The surface this nanobody covers is part strand and part loop. It belongs to an RHS repeat protein from Pseudomonadota, and it mixes hydrophobic side chains with charged ones and a few glycines. The sequence used here may be just one domain of that protein.

Target sequence: MDDKYSYDDYYLSYSGARLPLNMVNRLTAEDIHNRNTFFGVNRDEDGRIVLIHKRVYGAIELSHSYSYDAAGRLAGAEIIGADEDGRRLEFGSDGSIISDEEFEPDG

Starting nanobody (VHH): QVQLVESGGGLVQTGDSLRLSCAASGRTSSFLLIGWFRQAPGKERELVAAINLLADETYYADFAKGRFTISRDNAKNMLYLRMSSLKPEDTAVYYCAAHDNVNGEYDPSDFNYWGQGTQVTVSS

Structure prediction before any mutation:
Amino acid sequence: MDDKYSYDDYYLSYSGARLPLNMVNRLTAEDIHNRNTFFGVNRDEDGRIVLIHKRVYGAIELSHSYSYDAAGRLAGAEIIGADEDGRRLEFGSDGSIISDEEFEPDG
Amino acid sequence: QVQLVESGGGLVQTGDSLRLSCAASGRTSSFLLIGWFRQAPGKERELVAAINLLADETYYADFAKGRFTISRDNAKNMLYLRMSSLKPEDTAVYYCAAHDNVNGEYDPSDFNYWGQGTQVTVSS
Repeated sequence: MDDKYSYDDYYLSYSGARLPLNMVNRLTAEDIHNRNTFFGVNRDEDGRIVLIHKRVYGAIELSHSYSYDAAGRLAGAEIIGADEDGRRLEFGSDGSIISDEEFEPDG
Repeated sequence: QVQLVESGGGLVQTGDSLRLSCAASGRTSSFLLIGWFRQAPGKERELVAAINLLADETYYADFAKGRFTISRDNAKNMLYLRMSSLKPEDTAVYYCAAHDNVNGEYDPSDFNYWGQGTQVTVSS
């Protein structure tokens, strides 16, 4: 039975505080069989991160979805935490937050 | 409009514990990272601990691991730093700080909201 999600890359952690998260300590698919916690990452055709899931005992405890403008700069993010509250963010070209709205993820 | 106000500093002895508080007010919903810095006399300001509000994770400087705990009370809009096993080298002014820029990291120059600081002095 297929997992609903398939990831391009797997990581143990991230470093720093910037968005998109700087993923570090790359894992193989074999590595995740022995772990309860890992990050799954999907990328667009240009290699930019579009999705990050923090997986904990099979659950998604954090979800980041990213969008980019025509110049390839981060333009937006949708963040869903473990409590399933969502934030929809829009960013200016200098990286400042220009919009931050709460939403309820589709249930 | 955004204000960060620290409290809880003071004179303590080696081995003591102390809890610092930071009251945040104004439009705080745009913060991406909030945390504590410290500055000892003659030294540069350095990160102590931070909460990455979008990744829902905490970060600690090496000197703080195992001794300091950062926590947050969202309902009260408060940030805390519990410091235990204090040493004379922990003597510093402690600052609450935040930033709201996606390109920011943990360097002090990345933070654009700062409290006035609270002095912690640890005697032998």

All structures and outcomes here are computed, and no experiment backs them. Residues are numbered sequentially along each chain, not by an antibody scheme. Mutations are always in the binder, and each variant is built on and compared with the template, the best design up to that point. The first template is the starting nanobody, which the prediction cannot place on the target with confidence.

## Variant 1: L33F

L33F puts an aromatic ring in place of a CDR1 leucine that has no reliable contacts yet. The mutation is expected to hurt. The binder's position remains uncertain, so there is no interface to explain why, and L33 stays.

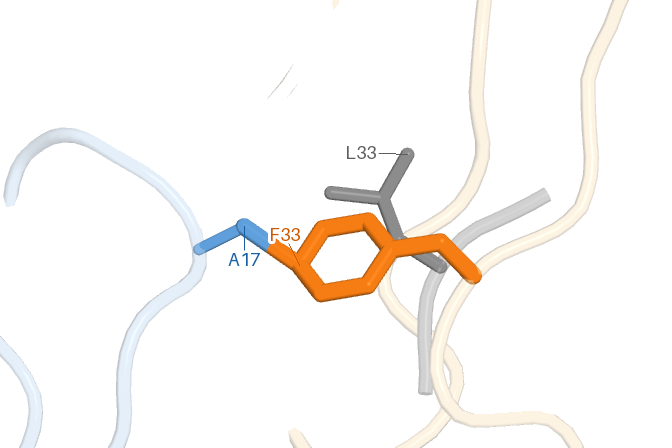
L33F near target A17, with the old side chain in gray, the new one in orange and target residues in blue. Each close-up shows one of several predicted models, with close polar atoms joined by dashes; the text follows the consensus of the predictions, so the two can differ.

## Variant 2: N101S

N101S shortens a polar side chain in CDR3, again with no known partner on the target. The prediction is that this hurts too. Serine brings no trustworthy pose, leaving the cause unclear and the template unchanged.

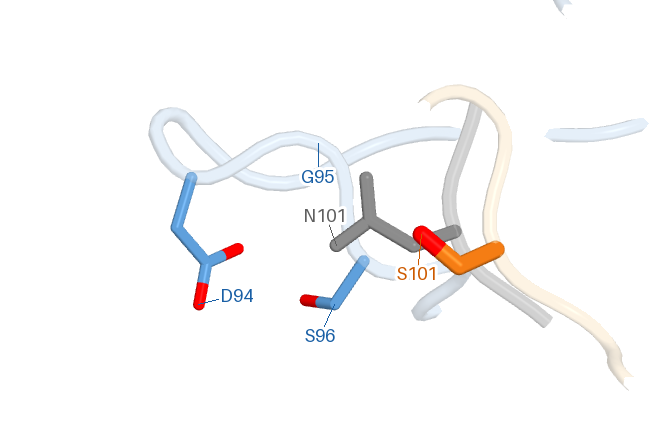
N101S beside target D94, G95 and S96.

## Variant 3: D100Y

One position earlier in CDR3, D100Y trades a small acid, whose contacts are likewise unknown, for a large aromatic residue. It is expected to hurt. The nanobody still has no settled place on the target, and the aspartate is kept.

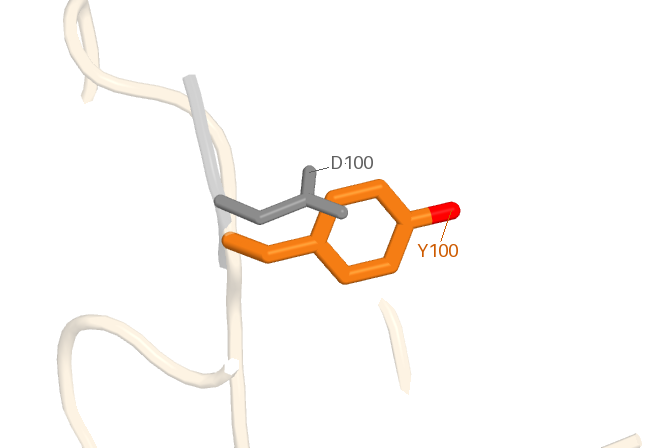
D100Y, with no target residue near enough to draw.

## Variant 4: A55V

A55V adds two methyl groups to a CDR2 alanine with no established contacts. This small change is expected to help a great deal.

The binder now has a confident pose, with V55 nestled against target Y14, L21 and L62. An aromatic ring and two leucines make a natural home for a branched hydrophobic side chain. Valine probably fills space that alanine would leave empty, giving the nanobody an anchor. This variant becomes the template.

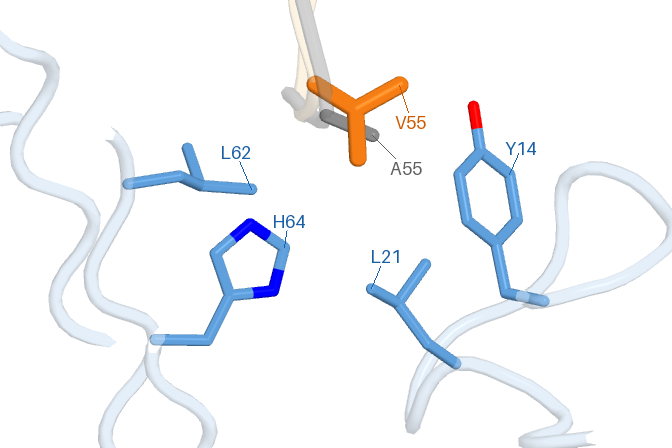
A55V among target Y14, L21, L62 and H64.

## Variant 5: N101R and G104F

Both mutations enlarge CDR3 residues. In the template, binder N101 hydrogen-bonds to the backbone of target D94 and rests against G95, while binder G104 only grazes target A17 and R18. Together, the mutations are expected to hurt badly.

The pose becomes uncertain again. Arginine may be too long to replace asparagine's close contact, or phenylalanine may not fit where the loop has a glycine. The pair cannot tell us which, and both are dropped.

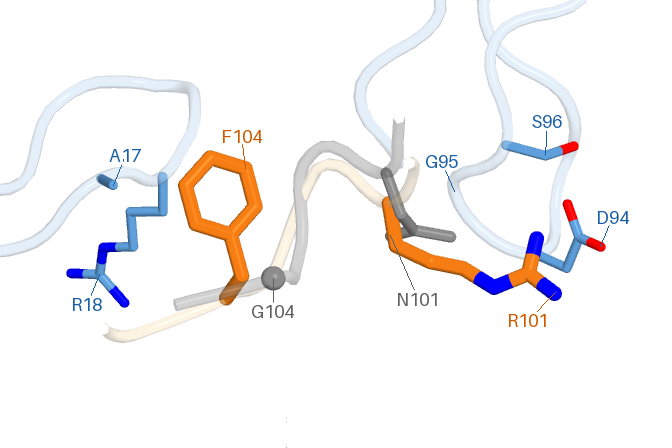
N101R and G104F with target A17, R18, D94, G95 and S96.

## Variant 6: D100I

Binder D100 makes a backbone-to-backbone hydrogen bond with target I97, and D100I gives it a hydrophobic, branched side chain. A large loss in predicted binding follows.

I100 only brushes I97, and the hydrogen bond is gone. Binder N101 also loses its bond to target D94, while binder S30 and L54 come away from target I97 and I79. A side chain can matter even when the contact runs through the backbone, and aspartate may help hold CDR3 in the right shape. It stays.

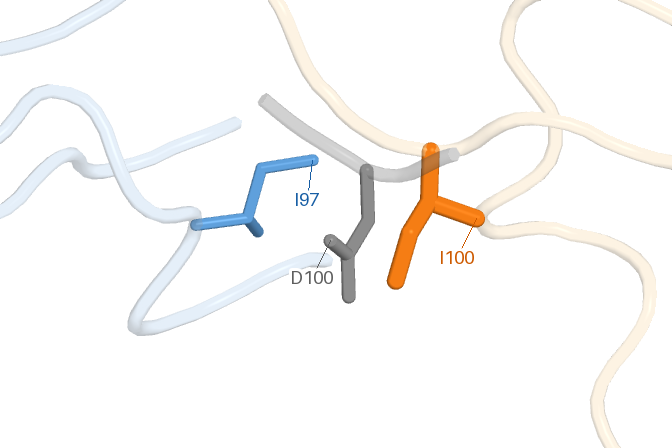
D100I next to target I97.

## Variant 7: D100G and N101P

This pair replaces the neighboring CDR3 residues that hydrogen-bond to the backbone of target I97 and D94. The combination is expected to hurt severely.

No dependable pose survives. Glycine loosens a backbone, while proline restricts it and lacks asparagine's hydrogen-bonding amide, so either could disrupt the loop. The template keeps D100 and N101.

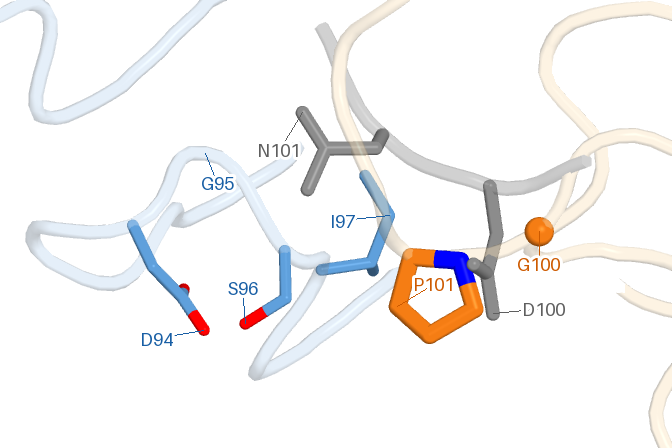
D100G and N101P, with the variant laid onto the earlier design's pose near target D94, G95, S96 and I97.

## Variant 8: E105Q

Binder E105, in CDR3, lies against target G16 and R18, hydrogen-bonds to the backbone of A17 and forms a salt bridge with R18. E105Q preserves its shape and removes its charge, a swap that is expected to hurt.

Q105 retains only the bond to A17. CDR2 picks up contacts with target G16 and L21 but loses I79, and binder N101 lets go of target D94 and G95. Because the two side chains are so alike in size, the missing attraction to R18 is the likeliest cause. The mutation is not kept.

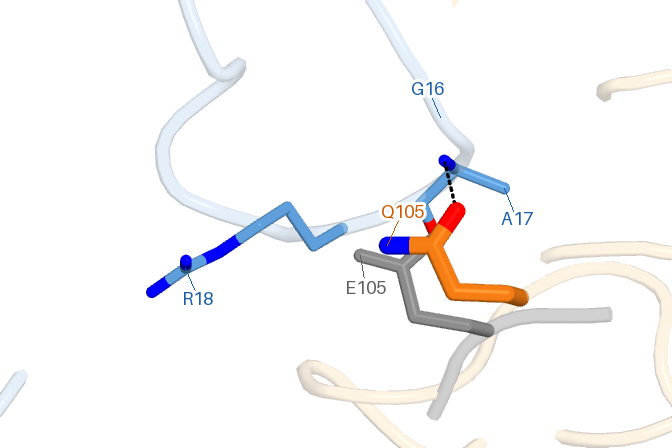
E105Q facing target G16, A17 and R18.

## Variant 9: L32F and E57D

In CDR1, binder L32 touches target I97. In CDR2, binder E57 leans on target Y14, hydrogen-bonds to it and forms a salt bridge with K54. Enlarging the first and shortening the second is expected to make little difference.

F32 reaches target L19, L89 and F91 as well as I97, and other CDR1 residues gain contacts. D57, however, keeps only its hydrogen bond to Y14, while binder L54 and N101 lose contacts. Gains may be offsetting losses, though neither mutation can be judged alone. The template stands.

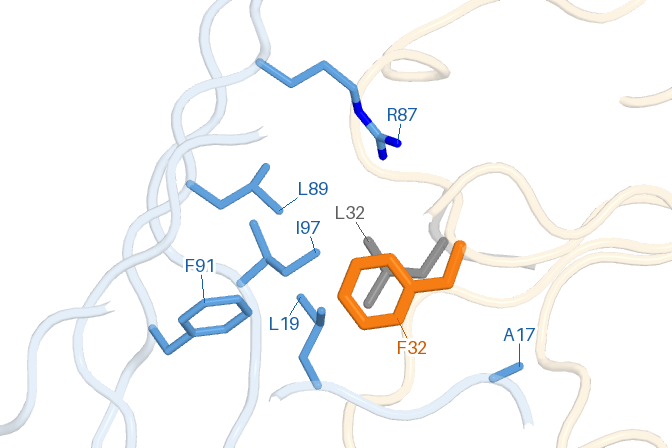
L32F amid target L19, R87, L89, F91 and I97.

## Variant 10: S30R

Binder S30, in CDR1, sits against target I97. S30R replaces it with a long, positively charged residue, and this is expected to help.

R30 maintains the contact and adds a hydrogen bond to the backbone of I97. Arginine plausibly suits the spot because it offers both a hydrocarbon stem to lay on a hydrophobic neighbor and a tip that donates hydrogen bonds. The template now carries A55V and S30R.

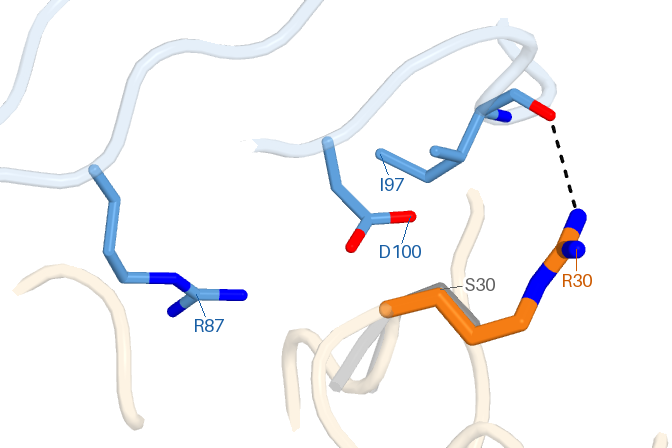
S30R with target R87, I97 and D100.

## Variant 11: L53D and V55L

Binder L53 has only a glancing contact with target R87, whereas V55 sits against target Y14, L21 and L62. This variant makes the first acidic and lengthens the second. The two changes are expected to hurt.

D53 forms no salt bridge with R87, and L55 touches Y14 and L21 but misses L62. Binder L54 gains target L89, but binder R27 and S29 lose their polar links to target D100 and, for S29, R87. Leucine may match the patch less well than valine, although the new charge could also be responsible. Neither is carried forward.

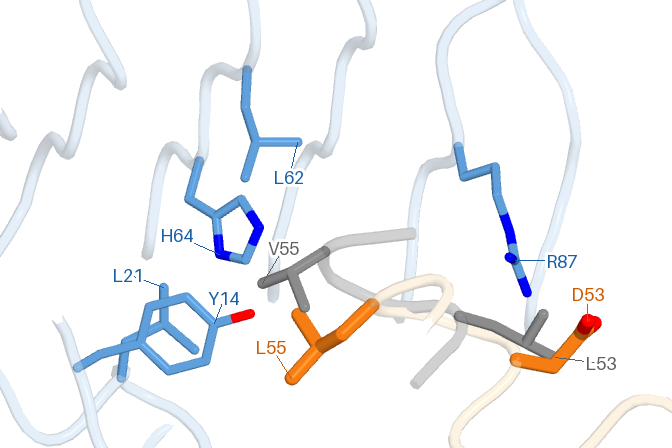
L53D and V55L with target Y14, L21, L62, H64 and R87.

## Variant 12: N52K

Binder N52, in CDR2, is only just in reach of target G16 and A17. Lengthening it to a charged lysine is expected to hurt considerably.

K52 does make a hydrogen bond to the backbone of G16. Over in CDR1, though, R27 and S29 lose their links to target D100, and F31 loses its backbone bond to target R87. Making room for lysine may shift the whole binder, costing more than the local bond is worth. N52 remains.

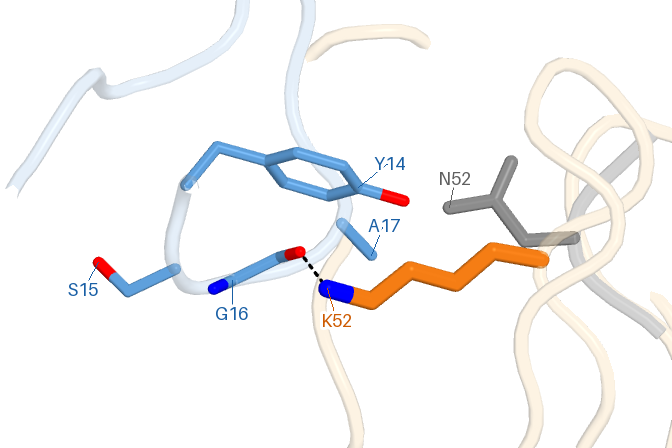
N52K alongside target Y14, S15, G16 and A17.

## Variant 13: E105W

E105W places a bulky, uncharged ring system where the binder's glutamate contacts target G16, A17 and R18. The mutation is expected to hurt a lot.

W105 touches only G16, giving up the bond to A17 and the salt bridge with R18. Binder D100 and N101 also lose their hydrogen bonds to the target, and a new salt bridge from binder R30 to target D100 does not compensate. As with glutamine, lost charge is a likely cause, probably compounded here by size. The template is unchanged.

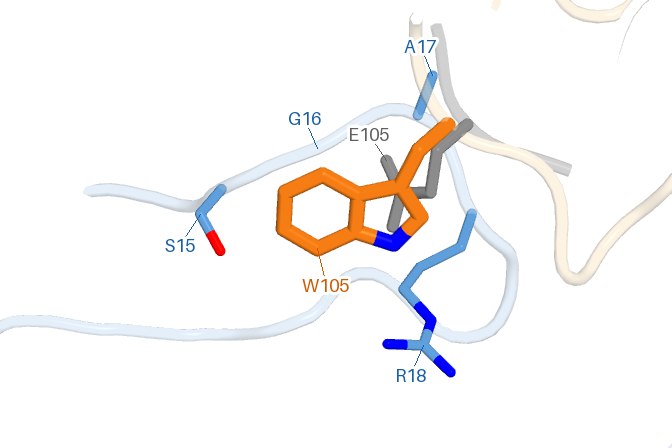
E105W by target S15, G16, A17 and R18.

## Variant 14: L54A and E105D

Binder L54, in CDR2, contacts target L19 and I79 and hydrogen-bonds to H64 through its backbone. Binder E105 is paired with target R18 and bonded to A17. Both side chains are shortened here, and together the mutations are expected to help.

A54 gives up I79 but keeps L19 and H64, while D105 preserves the salt bridge and the hydrogen bond. Binder R30 gains a bond to the backbone of target I98 and binder L32 reaches target L19, though binder R27 loses its salt bridge. Smaller residues may let the binder settle closer without sacrificing the charge pair. Neither mutation can be credited alone, and both join the template.

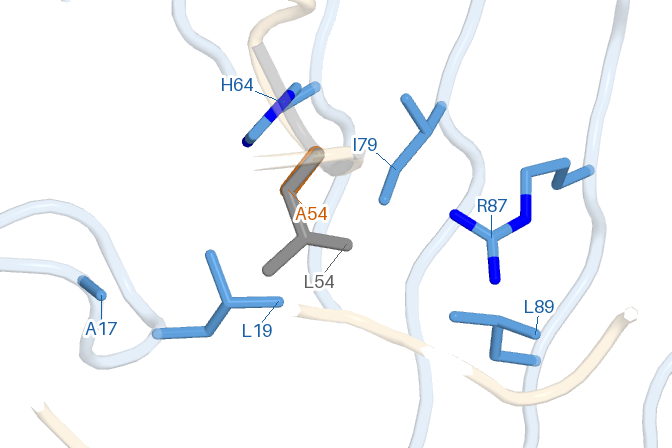
L54A near target L19, H64, I79, R87 and L89.

## Variant 15: L32F

L32F returns by itself, on a template where binder L32 touches target L19 and I97. This time it is expected to hurt sharply.

F32 adds target L89 and F91, while binder R30 loses its bond to I98. Those contacts do not readily explain so large a drop. The ring may strain the current fit, but its earlier neutral showing involved both another template and a second mutation. Leucine stays.

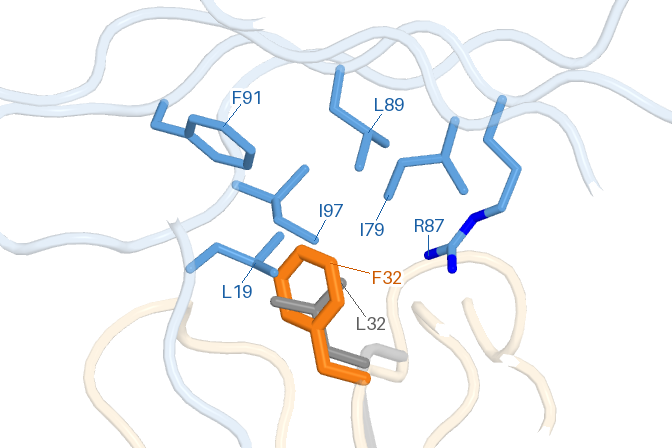
L32F surrounded by target L19, I79, R87, L89, F91 and I97.

## Variant 16: L53N

L53N makes a polar residue of the CDR2 leucine that skims target R87. It is expected neither to help nor to hurt.

N53 is just as loosely engaged, which probably explains the tolerance. CDR1 rearranges a little: R30 loses some contact with target I97 and I98 and takes over S29's backbone bond to target R87, bringing two positive charges close together. With no net gain, the template keeps L53.

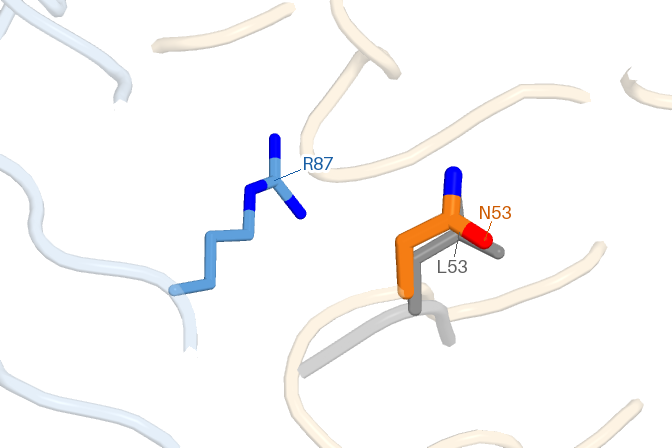
L53N beside target R87.

## Variant 17: R27N and S29Y

In CDR1, R27 makes only faint contact with target D100, while S29 hydrogen-bonds to that aspartate and, through its backbone, to target R87. Replacing both is expected to leave binding about the same.

Neither N27 nor Y29 holds a lasting contact with the target, while binder D100 now rests against target I97. This edge of CDR1 appears to contribute little, and the mutations are not adopted.

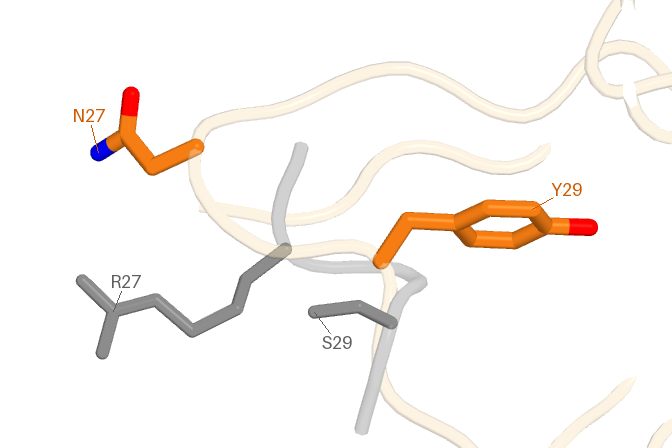
R27N and S29Y, with the old binder laid onto the new pose and no target residue near enough to draw.

## What this target wants

The best design overall is variant 14, which carries S30R, L54A, A55V and E105D. It has a confident modelled interface and is predicted to be far better than the start.

Final nanobody: QVQLVESGGGLVQTGDSLRLSCAASGRTSRFLLIGWFRQAPGKERELVAAINLAVDETYYADFAKGRFTISRDNAKNMLYLRMSSLKPEDTAVYYCAAHDNVNGDYDPSDFNYWGQGTQVTVSS

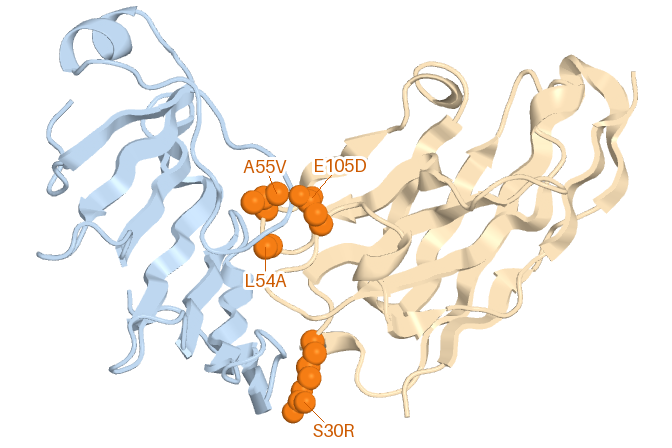
The final complex, with the target in pale blue, the binder in pale orange and side chains that differ from the start as orange spheres.

The predictions favor a compact hydrophobic anchor at binder position 55, where valine meets target Y14, L21 and L62. Beside it, alanine suffices at 54, and E57 engages target Y14 and K54. In CDR1 they favor arginine at 30, which in the final model bonds to the backbone of target I97 and I98 and pairs with target D100, and leucine at 32 against target L19 and I97.

In CDR3 they favor an acid at 105 facing target R18, along with the original D100 and N101, which bond to the backbone of target I97 and D94. Binder V102, never mutated, lies among target L19, L74, F91 and G95 and makes backbone hydrogen bonds with L19 and G95. Binder N103 and Y106 add further contacts with the target's loops.

The predictions argue against removing the charge at 105, replacing binder D100 or N101, or adding bulk at 52 or, in the final design, 32. Positions 27, 29 and 53 look more forgiving. Extra contacts at a mutated residue are a poor guide by themselves, and the favored changes are those that fit locally while leaving the CDR3 hydrogen bonds in place.